# Fitting a nanobody to the ribonuclease VapC

Let's begin with the starting design, a nanobody of 118 residues, and how it sat on its target, the ribonuclease VapC from Myxococcota. It had no settled position there, so we could not say which residues touched which.

Here is the target: MFLVDTNIVSELPRPRPAMEVVRWLQRQPIIMLSVISVEELAFGVARAPVNRRAKLARWLDDLVEAARIVEVTEPIARAAGELRAAREIAGRRVAQADMLIAATALVHGFSLVTRNVRDFVECGVALIDPFED

And here is the starting nanobody: EVQLVESGGGLVQPGGSLRLSCTASGMILLFLYVGWYRQAPGNQRELAATITYGYWTNYADSVKGRFTISRDKNTVYLQMNSLKPEDTAVYYCHLELVDRSDGDVDYWGQGTQVTVSS

Predicted structure:
């Protein structure tokens, strides 16, 4: 099972999306997203140029309806806090959102699909970059 | 498997309006290009309008300002206003998948006749 990071699905509504991303997603029987990715996408839609905002909001609604949204449960929140603390102690700068997404994948035993593999190195989550040959 | 069901064609007087619809089953949210083509007798099939997954639209010059393509989930619409006799054609719904290693797949509807005559 694959949890898809925000930067993968955000490619889809572009005028010229990366074809590797589109092909990879078309092969999946289901798209699984963290609720944290929904927050990040909603933020991006709200900041979009005025002439695109309504269309992107519609796109986000379509995506959320079609995808399986994975929520942050109490065990996921605990795991995310532990990951963030461990990475800070190791001298790494980490985003809270990234650790919540990684913890979601870990608790469910999902692989995380992302282009930003570096942000998740040593989190203990299996990583897939759909752009890798 | 993707199936396309078209409706909304018919006979209309010049200046009239019709609304075509095309309902797709299957992986419709991931189809990048959805559109309407038309073919008049003795002519080649030509693009009328397209809409993408991200709601980007494109129109043939011959229909700009008169036709509006829109999408609601699995259904793609073509609102045709100010119809002219030269709009008479069979209109086909078309879905285009992005190229894959195992070959491209295009899906076509069966076509719906639009006839504009006085």
């Amino acid at each position: 099972m694959f949890l898809v990071d925000t930067n993968i699905v955000s490619e889809l509504p572009r005028p010229r999306p990366a074809m590797e991303v589109v092909r990879w997603l078309q092969r999946q029987p289901i798209i699984m997203l963290s609720v944290i990715s929904v927050e990040e996408l909603a933020f991006g839609v709200a900041r979009a140029p005025v002439n695109r905002r309504a269309k992107l909001a519609r796109w986000l609604d379509d995506l959320v309806e079609a995808a399986r949204i994975v929520e942050v449960t109490e065990p996921i929140a605990r795991a995310a806090g532990e990951l963030r603390a461990a990475r800070e102690i190791a001298g790494r700068r980490v985003a809270q959102a990234d650790m919540l997404i990684a913890a979601t994948a870990l608790v469910h035993g999902f692989s995380l699909v992302t282009r930003n593999v570096r942000d998740f190195v040593e989190c203990g989550v299996a990583l897939i970059d759909p752009f890798e040959d | 498997e993707v199936q396309l069901v078209e409706s909304g064609g018919g006979l209309v007087q010049p200046g009239g309006s019709l609304r075509l619809s095309c309902t797709a089953s299957g992986m419709i949210l991931l189809f990048l290009y959805v559109g309407w083509y038309r073919q008049a007798p003795g002519n080649q099939r030509e693009l009328a309008a397209t809409i993408t997954y991200g709601y980007w639209t494109n129109y043939a010059d011959s229909v700009k300002g008169r036709f509006t393509i829109s999408r609601d989930k699995n259904t793609v619409y073509l609102q045709m206003n100010s119809l002219k006799p030269e709009d008479t054609a069979v209109y086909y719904c078309h879905l285009e998948l992005v190229d894959r290693s195992d070959g491209d797949v295009d899906y076509w509807g069966q076509g719906t006749q639009v006839t504009v005559s006085s």

Bear in mind that every structure and every effect on binding came from computation, with nothing measured at the bench. Residues are numbered sequentially along each chain, without an antibody scheme, and CDR1, CDR2 and CDR3 are the nanobody's variable loops. Each mutant was made from the best design up to that point, which I'll call the working design.

## Y55H

The first mutation exchanged the binder's Tyr55, in CDR2, for the smaller, more polar ring of histidine. The tyrosine's partners were unknown. This change was expected to reduce affinity and was dropped. The mutant had no reliable placement either, so contacts could not tell us why.

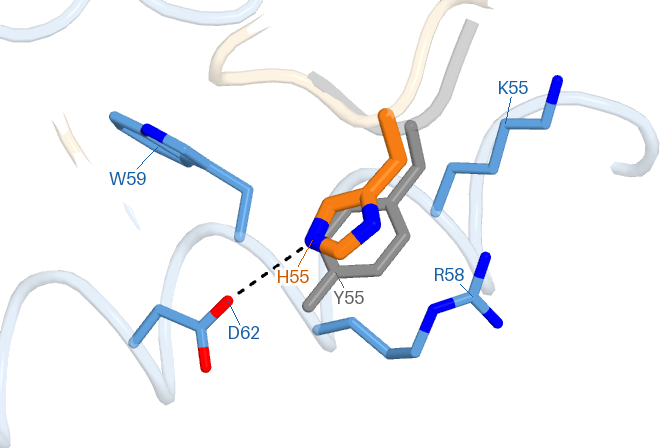
Y55H with target Lys55, Arg58, Trp59 and Asp62, showing the old side chain in gray, the new one in orange and the target's residues in blue. Dashes in these pictures mark polar contacts in a single prediction; a bond that most other predictions lack is treated as absent in the text.

## G54K

Next door, the binder's Gly54, also without known partners, became a long, positively charged lysine. Predicted affinity fell, and the nanobody's position remained uncertain. Glycine allows backbone turns that other residues resist, so the loop may have needed that freedom.

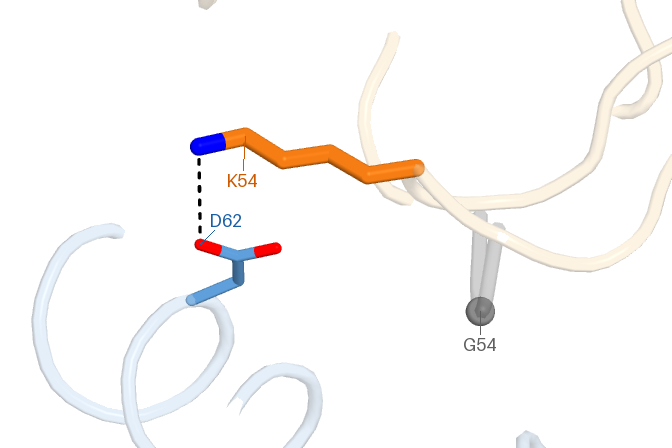
G54K with target Asp62, the old binder laid onto the new pose.

## L30D and Y55E

This mutant put acids in two loops, replacing Leu30 in CDR1 and Tyr55 in CDR2. Together they were expected to reduce affinity. No trustworthy interface emerged, and the loss could not be assigned to either one.

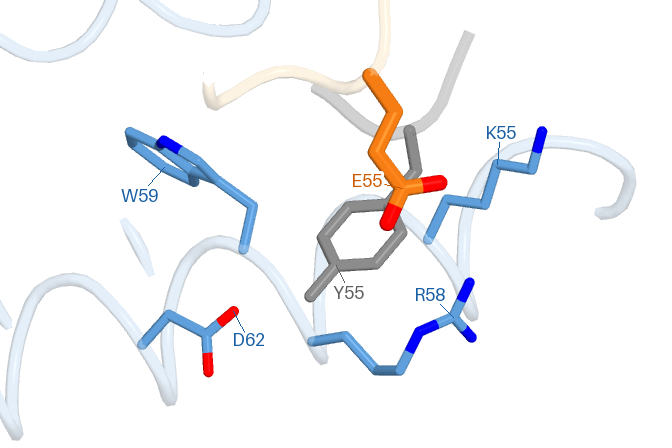
Y55E with target Lys55, Arg58, Trp59 and Asp62.

## G54Y and D99E

Here the binder's Gly54 gained a tyrosine ring, while Asp99 in CDR3 lengthened by one carbon and kept its charge. The prediction was for reduced affinity. Tyrosine was the more drastic substitution, but without a dependable structure, crowding at position 54 was only a guess.

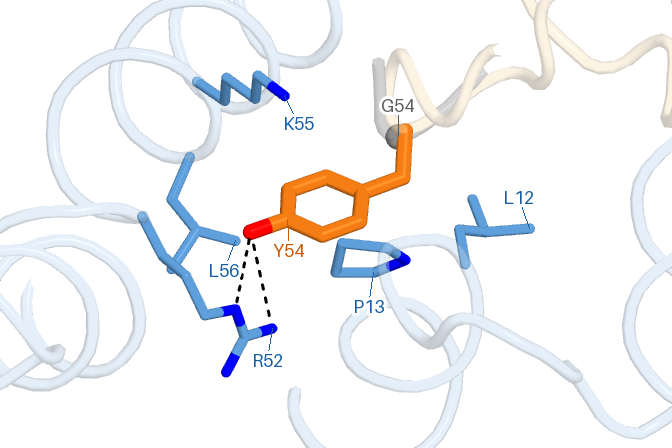
G54Y among target Leu12, Pro13, Arg52, Lys55 and Leu56.

## R100Q

In CDR3, Arg100, whose surroundings were undefined, gave up its positive charge to become glutamine. Affinity was expected to stay about the same, so the working design did not change. Gln100 formed no lasting contact with the target, which may be why it mattered so little.

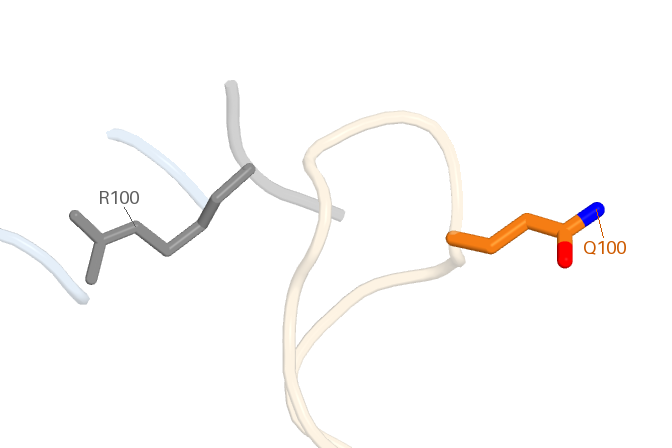
R100Q, the old binder laid onto the new pose, with no target residue near enough to draw.

## L29M and G54Y

Tyrosine at binder position 54 returned, now paired with a flexible methionine in place of Leu29 in CDR1. This combination was expected to reduce affinity, and its placement was unresolved. Both mutants carrying G54Y had now lost ground, although neither tested it alone.

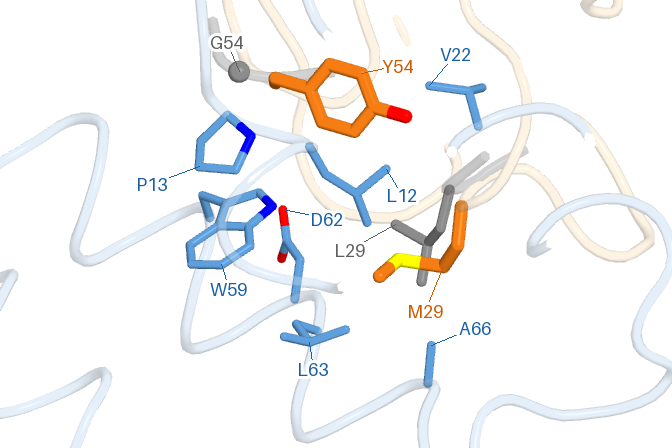
G54Y and L29M with target Leu12, Pro13, Val22, Trp59, Asp62, Leu63 and Ala66.

## G54W

What about replacing the binder's Gly54 with tryptophan, the largest side chain? Computed affinity went down. There were no firm contacts to inspect, but two very different residues had now each fared worse than glycine, suggesting a need for small size or backbone flexibility.

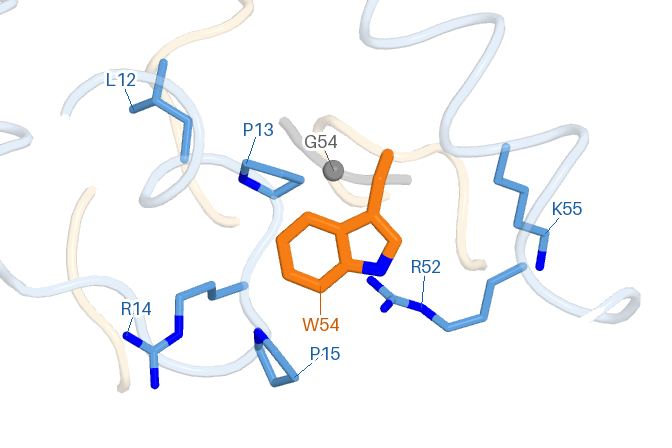
G54W among target Leu12, Pro13, Arg14, Pro15, Arg52 and Lys55.

## L32R and G54H

This time Leu32 in CDR1 became arginine and Gly54 in CDR2 became histidine. The pair left expected affinity essentially unchanged and was not kept. The nanobody still had no clear footing. Histidine may have been tolerated, or arginine may have offset its cost, so we could not call glycine indispensable.

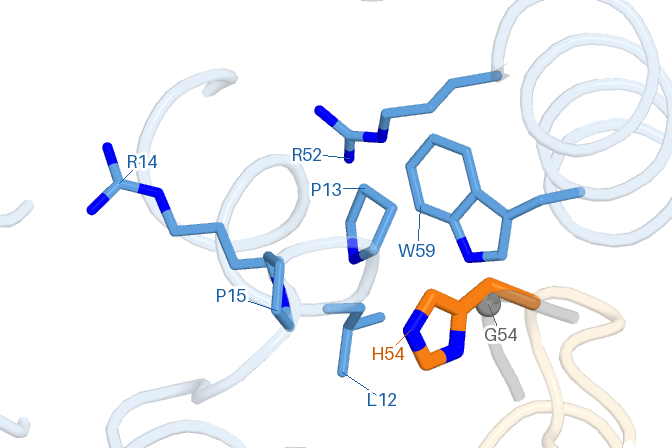
G54H with target Leu12, Pro13, Arg14, Pro15, Arg52 and Trp59.

## Y55G

Back at the binder's Tyr55, glycine removed the side chain altogether. A reduction in affinity was expected. The complex remained ill defined, though losing an aromatic surface and loosening the loop were both plausible costs.

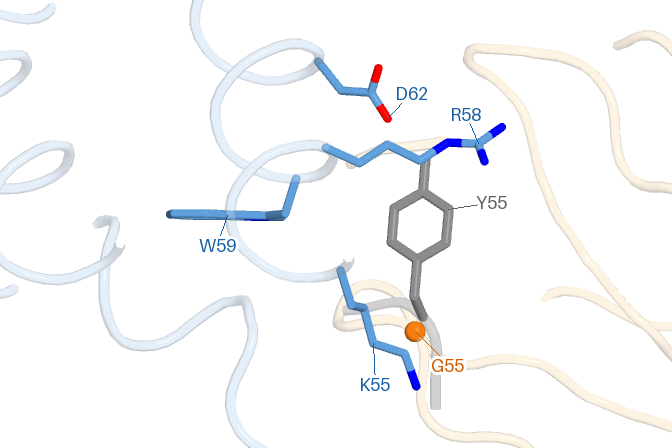
Y55G with target Lys55, Arg58, Trp59 and Asp62.

## Y55R and D99L

Two mutations made the binder more positive, with arginine replacing Tyr55 in CDR2 and leucine replacing Asp99 in CDR3. They were expected to reduce affinity. With both changed at once and no credible placement, the cause stayed open.

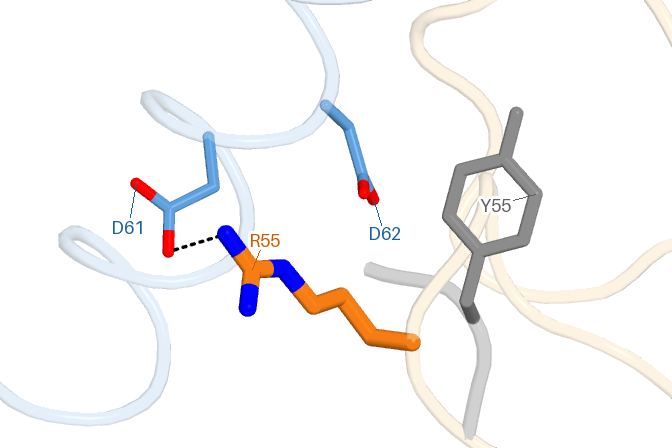
Y55R with target Asp61 and Asp62, the old binder laid onto the new pose.

## G54Q and Y55P

The CDR2 neighbours then changed together, Gly54 to glutamine and Tyr55 to proline. Modelled affinity declined, leaving the starting sequence as the working design. Both substitutions restrict the backbone and might have distorted the loop, but no reliable complex was available to check.

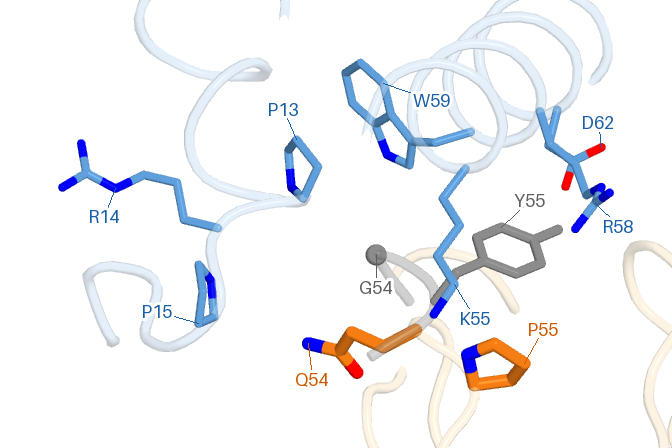
G54Q and Y55P with target Pro13, Arg14, Pro15, Lys55, Arg58, Trp59 and Asp62.

## Y53M

Just before those positions in CDR2, Tyr53, with no established partners, became methionine. This mutation was expected to enhance affinity, and the mutant became the working design.

Now we had a defined interface, with Met53 resting against the target's Leu12. A slender, flexible, nonpolar side chain probably fitted beside that leucine more easily than a rigid ring, and may have let the rest of the loop settle.

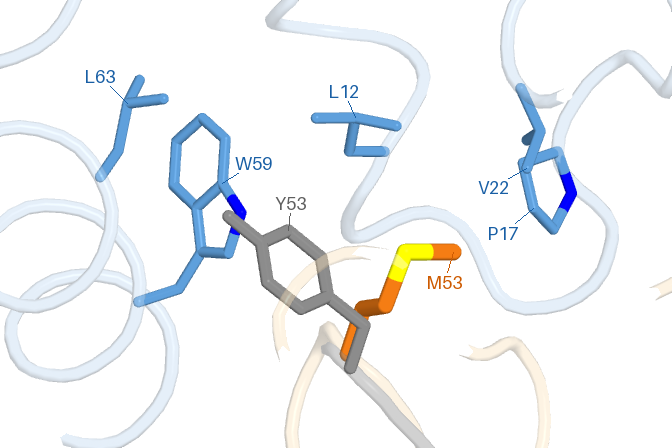
Y53M among target Leu12, Pro17, Val22, Trp59 and Leu63.

## W56M

With Met53 in place, Trp56 in CDR2 was also changed to methionine. The tryptophan had hydrogen-bonded to the backbone of the target's Pro13 and lain against its Pro15 and Arg52. The mutation was expected to reduce affinity sharply, and Trp56 stayed.

The mutant no longer had a dependable position on the target. Tryptophan offers a broad, flat face and a ring NH that can donate a hydrogen bond. Methionine has neither, so the change likely removed an anchor.

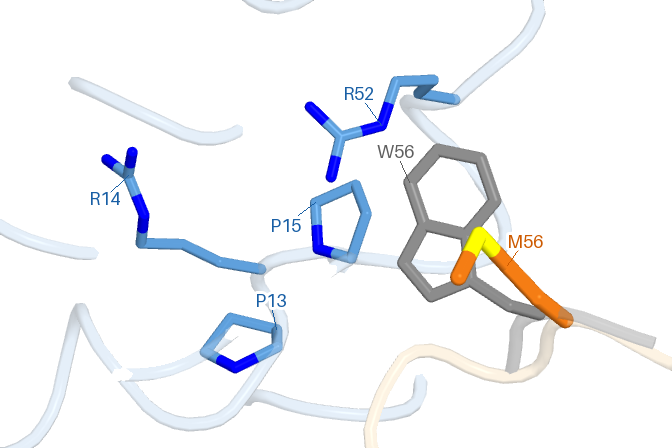
W56M with target Pro13, Arg14, Pro15 and Arg52.

## Y33E

In CDR1, Tyr33 had made no persistent contact with the target, and it was replaced by negatively charged glutamate. Enhanced affinity was predicted, so Y33E joined Y53M in the working design.

Glu33 found no steady partner either, but notice what happened nearby. The binder's Met27 moved from target Ala66 to Glu65, its Leu29 picked up target Ala66, and its Leu32 shifted from target Pro17 to Met19. The benefit may therefore have come indirectly, through a reseating of CDR1.

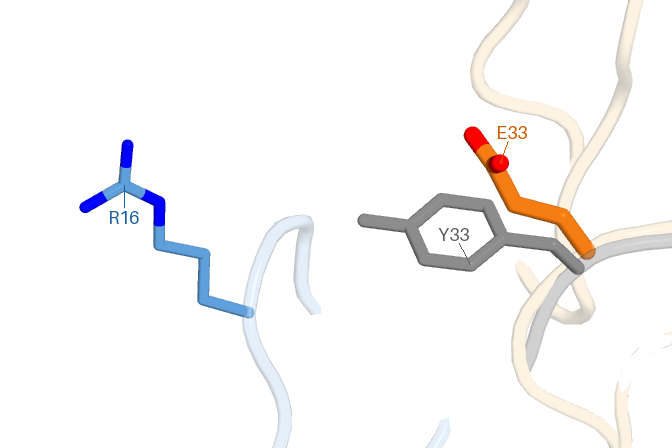
Y33E with target Arg16.

## Y55F

The binder's Tyr55 now lay against the target's Lys55, Arg58 and Trp59 and hydrogen-bonded to its Asp62. Phenylalanine removed just the hydroxyl group. That was expected to reduce affinity, and tyrosine was retained.

Phe55 kept the ring's packing partners but lost the hydrogen bond. In CDR1, Met27 also parted from target Glu65, and Leu29 from target Ala66. The simplest reading was that the hydroxyl's bond to Asp62 helped hold the nanobody against this helix.

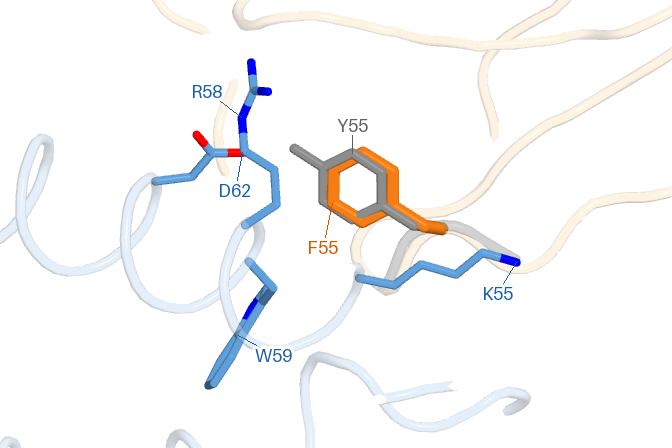
Y55F with target Lys55, Arg58, Trp59 and Asp62.

## D99I

Asp99 in CDR3 had only grazed the target's Arg23 and Gln26. It became isoleucine, which is branched and nonpolar. Expected affinity dropped, and the mutation was set aside.

Ile99 just brushed Arg23. The binder's Val98 gained contact with target Gln26, while Met27 lost target Glu65. These shifts gave no clear explanation, although a negative charge may have suited the neighbourhood of Arg23 even without a salt bridge.

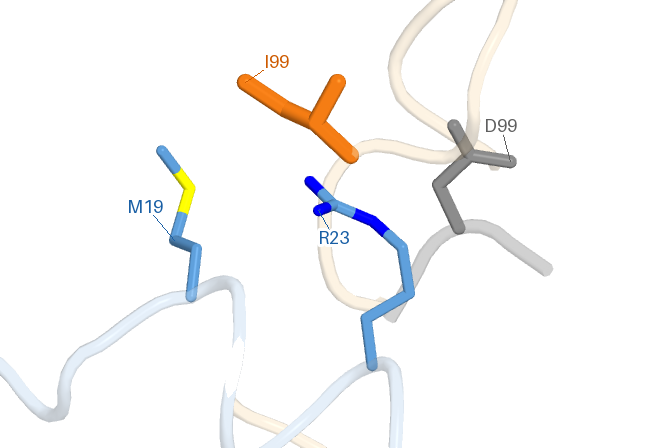
D99I with target Met19 and Arg23.

## L30V and R100D

Leu30 in CDR1 had nestled against the target's Leu12, Leu25, Gln26 and Ile31, while Arg100 in CDR3 had made only glancing contact with its Gln26 and Arg27. This mutant shortened the first to valine and reversed the charge of the second with aspartate. The pair was expected to enhance affinity, and both were carried forward.

Val30 kept Leu12, Leu25 and Gln26 and traded Ile31 for Val22. Asp100 formed a salt bridge with target Arg27. Turning a likely repulsion into an attraction was an appealing explanation, but neither mutation was tested alone. The binder's Met27 again lost target Glu65, so that contact was apparently dispensable.

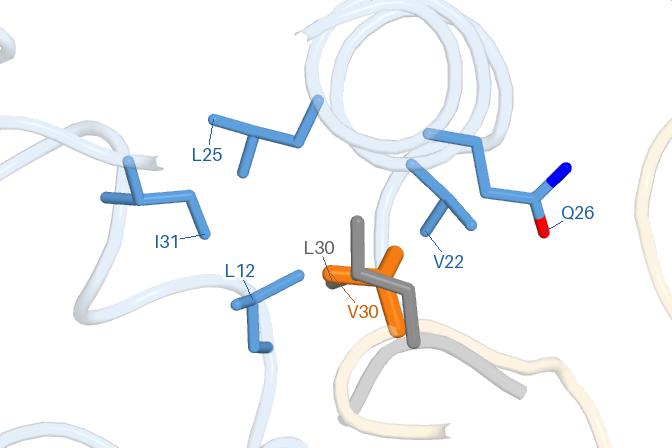
L30V among target Leu12, Val22, Leu25, Gln26 and Ile31.

## Y53M, Y33E, L30V and R100D together

The best design overall carried these four mutations, which together were expected to enhance affinity greatly over the start. Its interface was predicted with confidence.

Here is its sequence: EVQLVESGGGLVQPGGSLRLSCTASGMILVFLEVGWYRQAPGNQRELAATITMGYWTNYADSVKGRFTISRDKNTVYLQMNSLKPEDTAVYYCHLELVDDSDGDVDYWGQGTQVTVSS

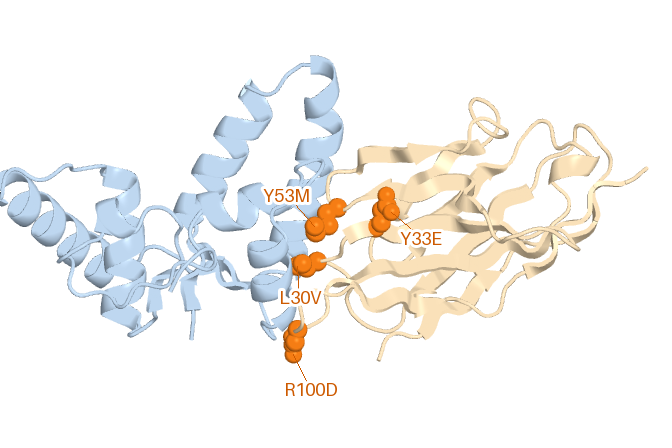
The whole final complex, with the target in pale blue, the binder in pale orange and the side chains that differ from the start as orange spheres.

So what did this target want from a binder? In CDR2, the predictions favored a flexible nonpolar residue at position 53, against target Leu12, and two aromatics that could both pack and hydrogen-bond. Those were Tyr55, reaching target Asp62, and Trp56, reaching the backbone of target Pro13. Glycine was the safest choice at 54, where the backbone bonded to target Arg52.

The favored design also laid aliphatic side chains along the target's helices. The binder's Leu29 met Asp62, Leu63 and Ala66, while its Val30, Leu32, Leu97 and Val98 covered a patch including Met19, Val22, Leu25 and Gln26. Complementary charges completed the interface. In CDR3, Asp100 and Asp102 paired with target Arg27 and Arg23, and the backbone of Asp99 also bonded to Arg23. From the framework, Arg71 and Lys73 paired with target Asp62 and Glu65. Several of these positions were never varied, so their roles rested on the modelled structure alone. Glutamate was preferred to tyrosine at binder position 33, despite having no steady partner.

The predictions argued against lysine or tryptophan at binder position 54, against taking the ring or hydroxyl from Tyr55, and against a greasy side chain at 99. Most strongly, they favored keeping Trp56.